The target was a cyclic-phosphate processing Receiver domain-containing protein, with the sequence: MKLWVDDIRTPPEGWAWAKTSDEALWLIDVAAYSGRDFEAISLDHDLGGDDTTRPVVLWMAEHDHWPGRVHVHSSNPPGVEWLRGMVERYGPGVTLR

The starting design was an 88-residue minibinder, with the sequence: SFKEELKELKDKLMDVLEEIIKISKGDPKYDMLEIYVAAGGFHLKKGNPKEAIKTLEEAIKNAEEKGLDEKVKEKLKKILEEMKKVAQ

Predicted starting complex, target first:
């Protein structure tokens, strides 16, 4: 199962769609409760108003709970840099020493 | 009250999700149904029954296309009808 997080752009076929950080976290938490992980999550950065996907990435890093892979599909360069930096440092398959 | 009706519908829907998880036994054919039902629960929690209706319609369509459990589909359809009454 795959999750697309974006407030405006529709997902590719076969992807679930979350439009807010709160909705994305709800779906991630329910999946974790059922013993399932997303195969992939694709992130915009900006989700309308003051909402962003940063809380989603922070939650995943804090709990060490990642999808199989993380994609970033935002066109906001500072947002992309922040999201990719977190994924590179703490993301799936990363081992910190 | 309206808020209490939405909470009761959310609780019923999340109970059906628990049943789906048990029935699926990890079968990936149930993956999207589980997501749609969970998203419906989110929309009810947020007080958005119209969005929950759209999401549950997608859940039922997915369950029909995948030939998933008939008892679950029946329960989802009943909850959908209740949501529509509350959203009038």
């Amino acid at each position: 199962m795959k999750l697309w997080v974006d407030d405006i752009r529709t997902p590719p076929e076969g992807w679930a769609w979350a439009k807010t950080s709160d909705e994305a976290l709800w779906l991630i938490d329910v999946a974790a409760y059922s013993g399932r992980d997303f195969e992939a999550i694709s992130l915009d950065h900006d989700l309308g108003g003051d909402d962003t996907t940063r809380p989603v990435v922070l939650w995943m890093a804090e709990h060490d709970h990642w999808p199989g892979r993380v994609h970033v599909h935002s066109s906001n360069p500072p947002g992309v840099e922040w999201l990719r930096g977190m994924v590179e440092r703490y993301g799936p398959g990363v081992t910190l020493r | 009250s309206f808020k209490e009706e939405l909470k009761e519908l959310k609780d019923k829907l999340m109970d059906v999700l628990e049943e789906i998880i048990k029935i699926s036994k990890g079968d990936p054919k149930y993956d999207m149904l589980e997501i749609y039902v969970a998203a419906g629960g989110f929309h009810l929690k947020k007080g958005n029954p119209k969005e929950a209706i759209k999401t549950l319609e997608e859940a039922i369509k997915n369950a029909e296309e995948k030939g998933l459990d008939e008892k679950v589909k029946e329960k989802l359809k009943k909850i959908l009808e209740e949501m529509k009454k509350v959203a009038q």

The site comprised a target helix bearing Asp22, Glu23, Trp26, Leu27, Val30, Tyr33 and Ser34, together with the strand residues Met1 and Ala16 and the loop residues Arg36 and Phe38. The binder met this surface with its first two helices. All structures and binding effects described here, however plausible, were computed rather than measured. Each mutant was compared with the reference, the best design up to that point, which was initially the starting design.

Lysine in place of Ile35, in the binder's second helix, made predicted binding much weaker. The isoleucine had rested against Met1, Ala16 and Phe38 of the target, whereas the mutant could not be placed reliably. A charged amine was probably a poor match for this nonpolar patch.

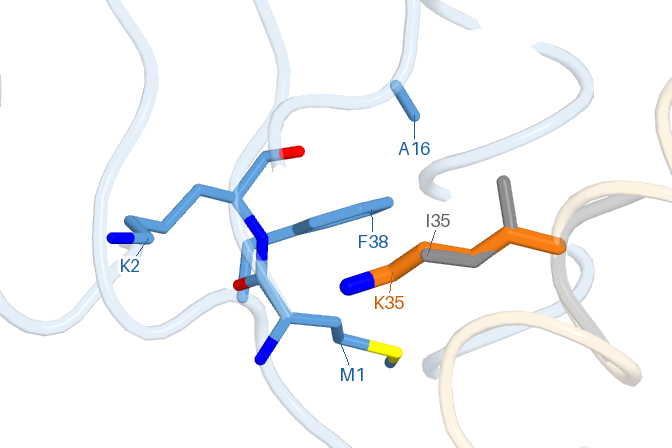
Lysine (orange) in place of binder Ile35 (gray), overlaid on the reference pose, with target Met1, Lys2, Ala16 and Phe38 in blue. Only one of the repeated predictions is pictured each time, with dashes for its possible hydrogen bonds; the text follows the consensus of the predictions, so the two can differ.

With tryptophan in place of Ala39, one turn along the same helix, predicted binding was also far weaker. The alanine had only grazed target Glu23 and Leu27, and no dependable arrangement emerged for the mutant. The gap beside the methyl group may have been too narrow for an indole ring.

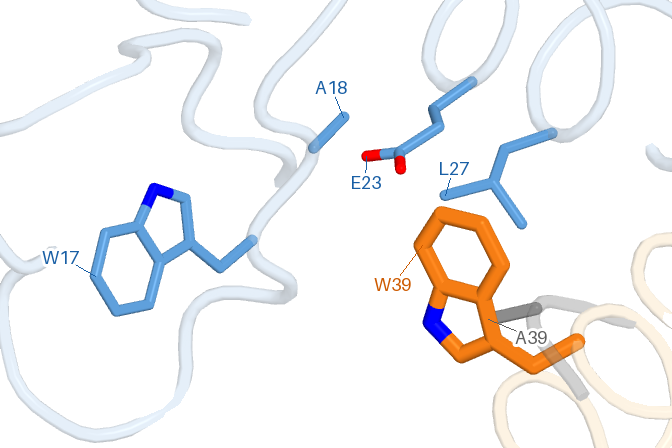
Tryptophan in place of binder Ala39, with target Trp17, Ala18, Glu23 and Leu27.

Tryptophan in place of the neighbouring Ala38 greatly weakened predicted binding. This alanine had touched target Val30 while its backbone formed a hydrogen bond with target Trp26. The mutant's position was uncertain, plausibly because so close an approach of the backbone left little room for a large side chain.

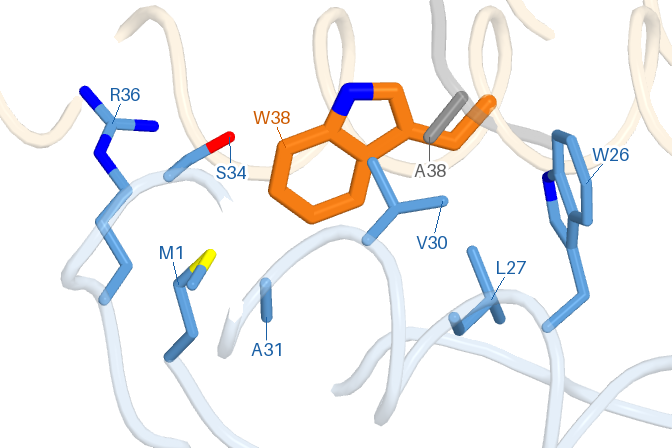
Tryptophan in place of binder Ala38, with target residues including Trp26, Leu27 and Val30.

The mutant with arginine in place of Ala39 was predicted to bind much more weakly. The light contact with target Glu23 and Leu27 gave way to a poorly defined complex. Arginine might in principle have paired with the glutamate, but its sharing tryptophan's outcome suggested that size was the limit here.

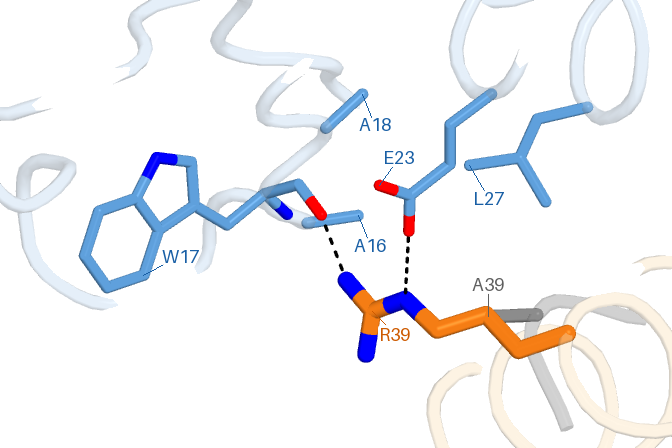
Arginine in place of binder Ala39, with target residues including Glu23 and Leu27.

Valine in place of Ile21, in the binder's first helix, gave stronger predicted binding, and this mutant became the reference. Both side chains lay against target Ser34. Elsewhere, binder Met14 gained contact with target Val30, while binder Glu18 lost its hydrogen bond and packing with target Tyr33. Removing one carbon may have let the helix settle more favourably, although the contacts alone did not establish why the exchange helped.

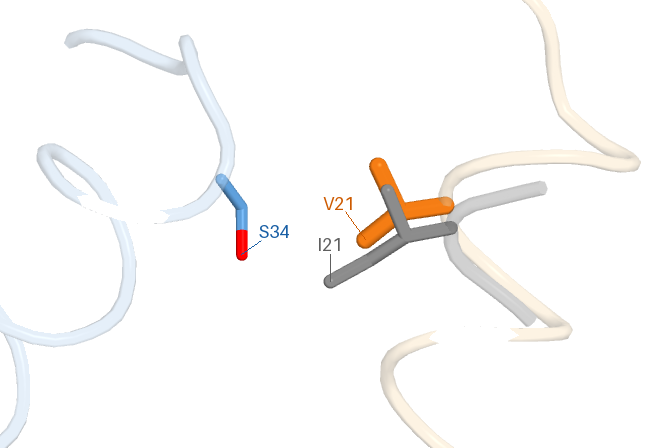
Valine in place of binder Ile21, with target Ser34.

Tyrosine in place of Met32, in the second helix, left predicted binding far weaker. Methionine had contacted target Ala16; tyrosine kept that contact, reached target Met1 and formed hydrogen bonds to the target backbone at Lys2 and Gly14. Binder Asp31 and Glu34 also gained contacts, but binder Met14 parted from target Val30, and binder Ile35 from target Ala16. Accommodating the ring may have cost nonpolar packing that the new interactions could not repay.

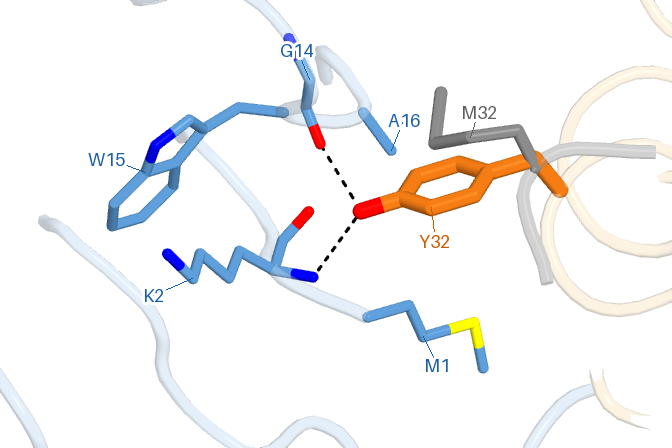
Tyrosine in place of binder Met32, with target Met1, Lys2, Gly14, Trp15 and Ala16.

Valine in place of Met32 likewise produced much weaker predicted binding. The shorter side chain lost target Ala16 and found no lasting partner. Taken with the tyrosine result, this suggested that the position needed methionine's combination of reach and a slender, flexible shape.

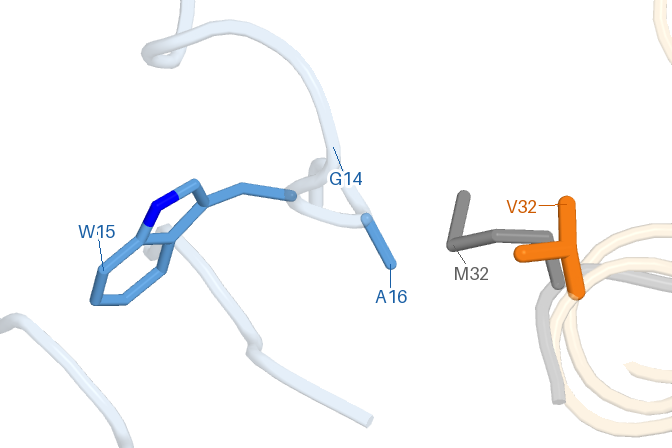
Valine in place of binder Met32, with target Gly14, Trp15 and Ala16.

With aspartate in place of Ile35, predicted binding was weaker. Aspartate still touched target Met1 and Ala16 but no longer reached Phe38, while binder Met32 picked up target Gly14 and Trp15. The penalty was smaller than for lysine, yet both charges fared worse than isoleucine, consistent with the cost of drawing a charged group out of water onto a hydrophobic surface.

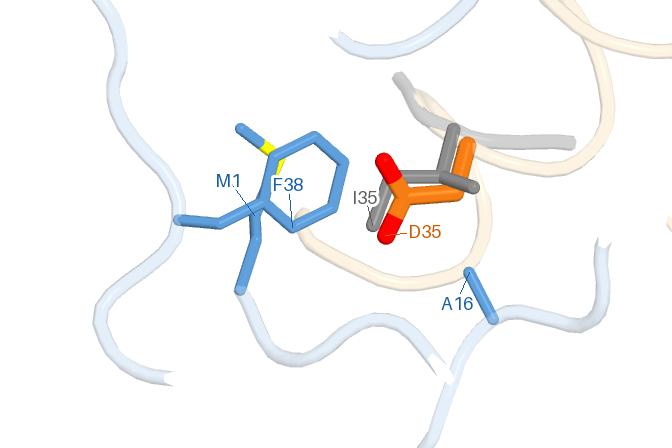
Aspartate in place of binder Ile35, with target Met1, Ala16 and Phe38.

Phenylalanine in place of Met14, in the first helix, weakened predicted binding sharply. Methionine had spanned target Trp26 and Val30, and the mutant had no convincing bound orientation. Since both side chains are hydrophobic, shape was the likelier cause: a rigid ring cannot bend around its neighbours as methionine can.

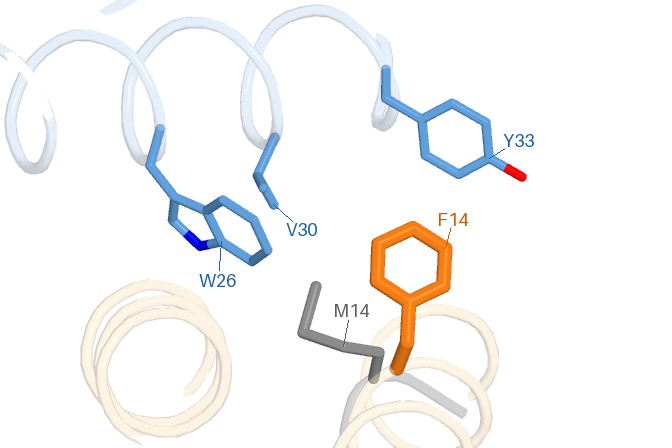
Phenylalanine in place of binder Met14, with target Trp26, Val30 and Tyr33.

Tyrosine in place of Leu17, one turn further along, strengthened predicted binding and was carried forward with Val21. Leucine had scarcely reached target Val30, whereas tyrosine packed against it. In addition, binder Glu18 formed a hydrogen bond to target Ser34, and binder Val21 gained contact with target Arg36. The longer aromatic side chain appeared to fill available space, and the neighbouring gains may have contributed.

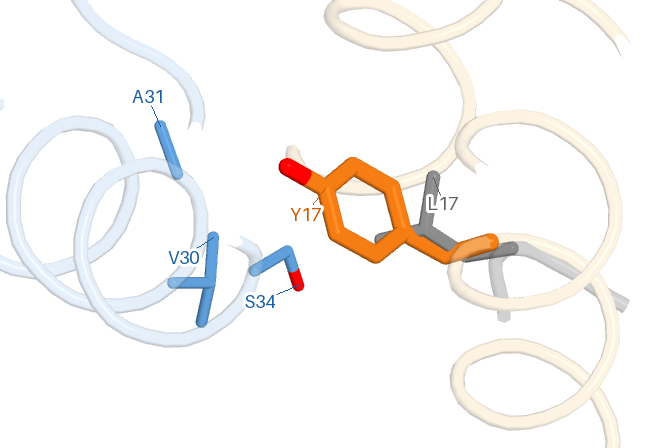
Tyrosine in place of binder Leu17, with target Val30, Ala31 and Ser34.

For glutamine in place of Ala38, predicted binding was much weaker than for the new reference. The backbone hydrogen bond to target Trp26 survived, and the glutamine met target Leu27 and Val30. Binder Tyr17 also reached target Ser34, but binder Met32 lost target Ala16. As with tryptophan, added bulk probably disturbed a close fit, here with the further burden of a polar amide among nonpolar neighbours.

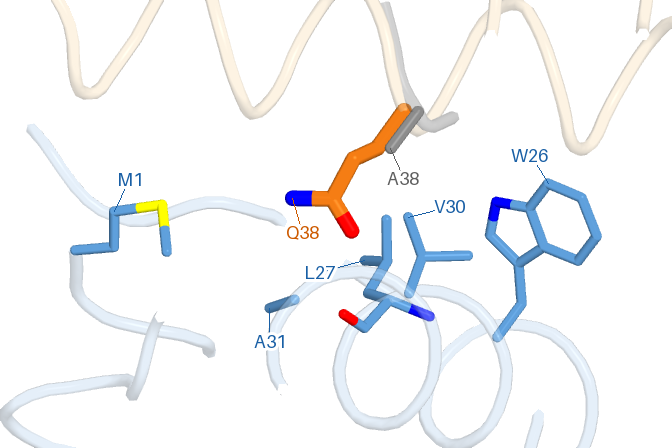
Glutamine in place of binder Ala38, with target residues including Trp26, Leu27 and Val30.

Aspartate in place of Glu34, in the second helix, resulted in weaker predicted binding. Either acid formed a salt bridge with target Arg36, but the mutant lacked the hydrogen bond from binder Glu18 to target Ser34. Maintaining the bridge with a side chain one methylene shorter may have required a small shift elsewhere.

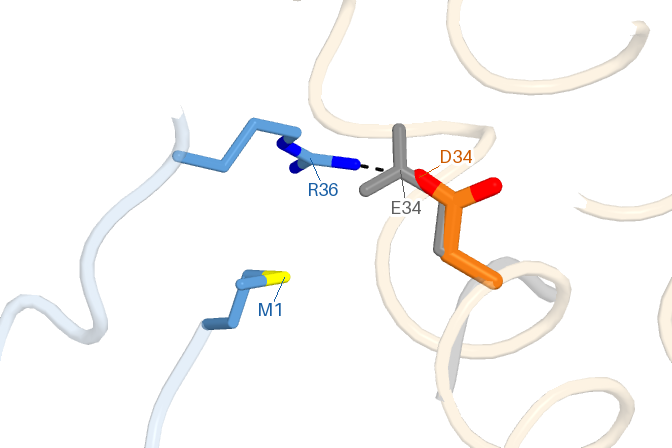
Aspartate in place of binder Glu34, with target Met1 and Arg36.

With arginine in place of Phe42, further along the second helix, predicted binding became far weaker. The phenyl ring had lain across target Asp22, Glu23 and Trp26, and no trustworthy complex was obtained without it. Despite its acidic residues, this patch seemed to favour a flat nonpolar partner over a complementary charge.

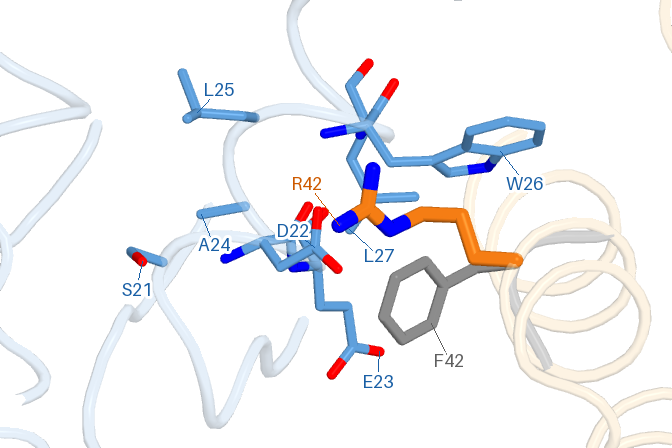
Arginine in place of binder Phe42, overlaid on the reference pose, with target residues including Asp22, Glu23 and Trp26.

The mutant carrying aspartate in place of Val21 had weaker predicted binding. Valine had sat against target Ser34 and Arg36, which aspartate merely brushed, and binder Glu18 again lost its hydrogen bond to that serine. No salt bridge with the arginine appeared in return. Among the residues tried here, a compact nonpolar one apparently fitted best.

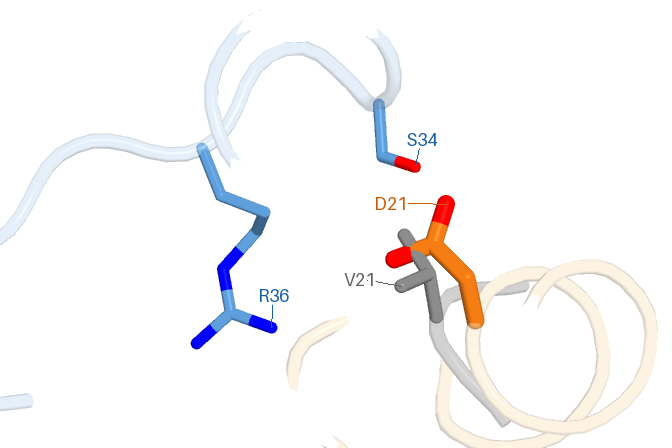
Aspartate in place of binder Val21, with target Ser34 and Arg36.

Leucine in place of Tyr36, in the second helix, made predicted binding stronger, and the substitution joined the reference. Neither residue made persistent contact with the target, so the interface offered no explanation. Leucine's high helix propensity or altered packing within the binder could have been responsible.

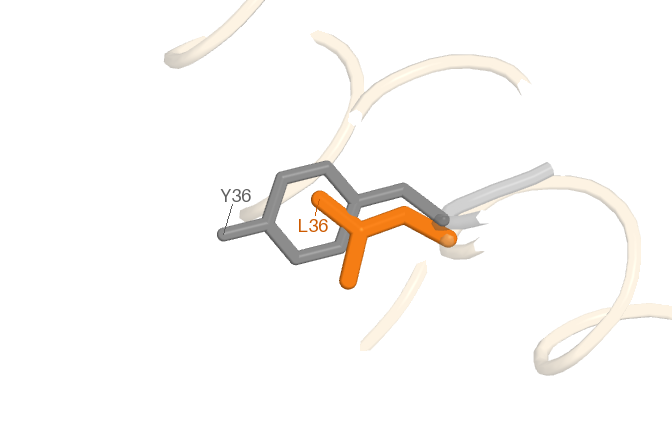
Leucine in place of binder Tyr36, with no target residue near enough to be drawn.

Glutamine in place of Asp31, in the same helix, weakened predicted binding. Aspartate had packed against target Met1, formed a hydrogen bond with its backbone and made a salt bridge with target Arg36; glutamine kept only the packing. Binder Glu18 and Val21 lost their respective links to target Ser34 and Arg36, while binder Tyr17 touched that serine and binder Ser24 formed a hydrogen bond to the arginine. Loss of the negative charge was the simplest interpretation.

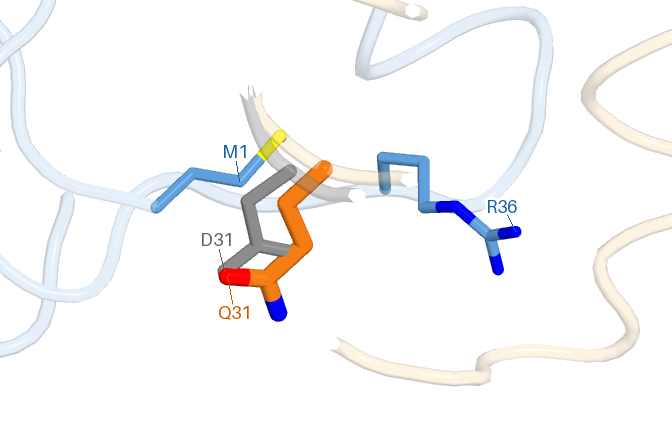
Glutamine in place of binder Asp31, with target Met1 and Arg36.

The best design overall carried valine in place of Ile21, tyrosine in place of Leu17 and leucine in place of Tyr36. Its predicted binding was much stronger than that of the starting design, and its interface was modelled with confidence. Its sequence was: SFKEELKELKDKLMDVYEEIVKISKGDPKYDMLEILVAAGGFHLKKGNPKEAIKTLEEAIKNAEEKGLDEKVKEKLKKILEEMKKVAQ

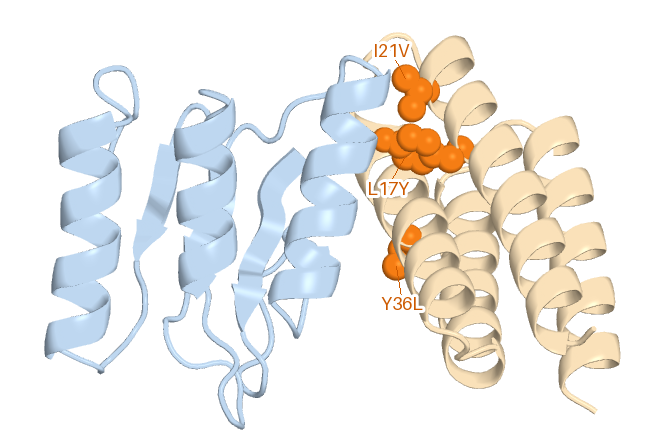
The whole final complex, with the target in pale blue, the binder in pale orange and the substituted side chains Tyr17, Val21 and Leu36 as orange spheres.

Taken together, the predictions favoured a closely fitted hydrophobic interface. On the binder's second helix, this meant aromatic Phe42 against target Trp26, aliphatic Ile35 among target Met1, Ala16, Leu27 and Phe38, and flexible Met32 reaching target Ala16, with small alanines at positions 38 and 39 and leucine away from the target at 36. On the first helix, it meant pliable Met14 and aromatic Tyr17 around target Val30, and compact Val21 beside target Ser34 and Arg36. The preferred partners for that arginine's charge were binder Asp31 and Glu34. Binder Glu18, Lys45 and Lys46 engaged target Ser34, Trp26 and Asp22, respectively, but were never varied.

The predictions disfavoured bulk at binder positions 38 and 39, charge at 21, 35 and 42, aromatic rings at 14 and 32, shorter side chains at 32 and 34, and a neutral amide at 31. Additional contacts were not in themselves a sign of stronger predicted binding, particularly when existing nonpolar packing was lost in exchange.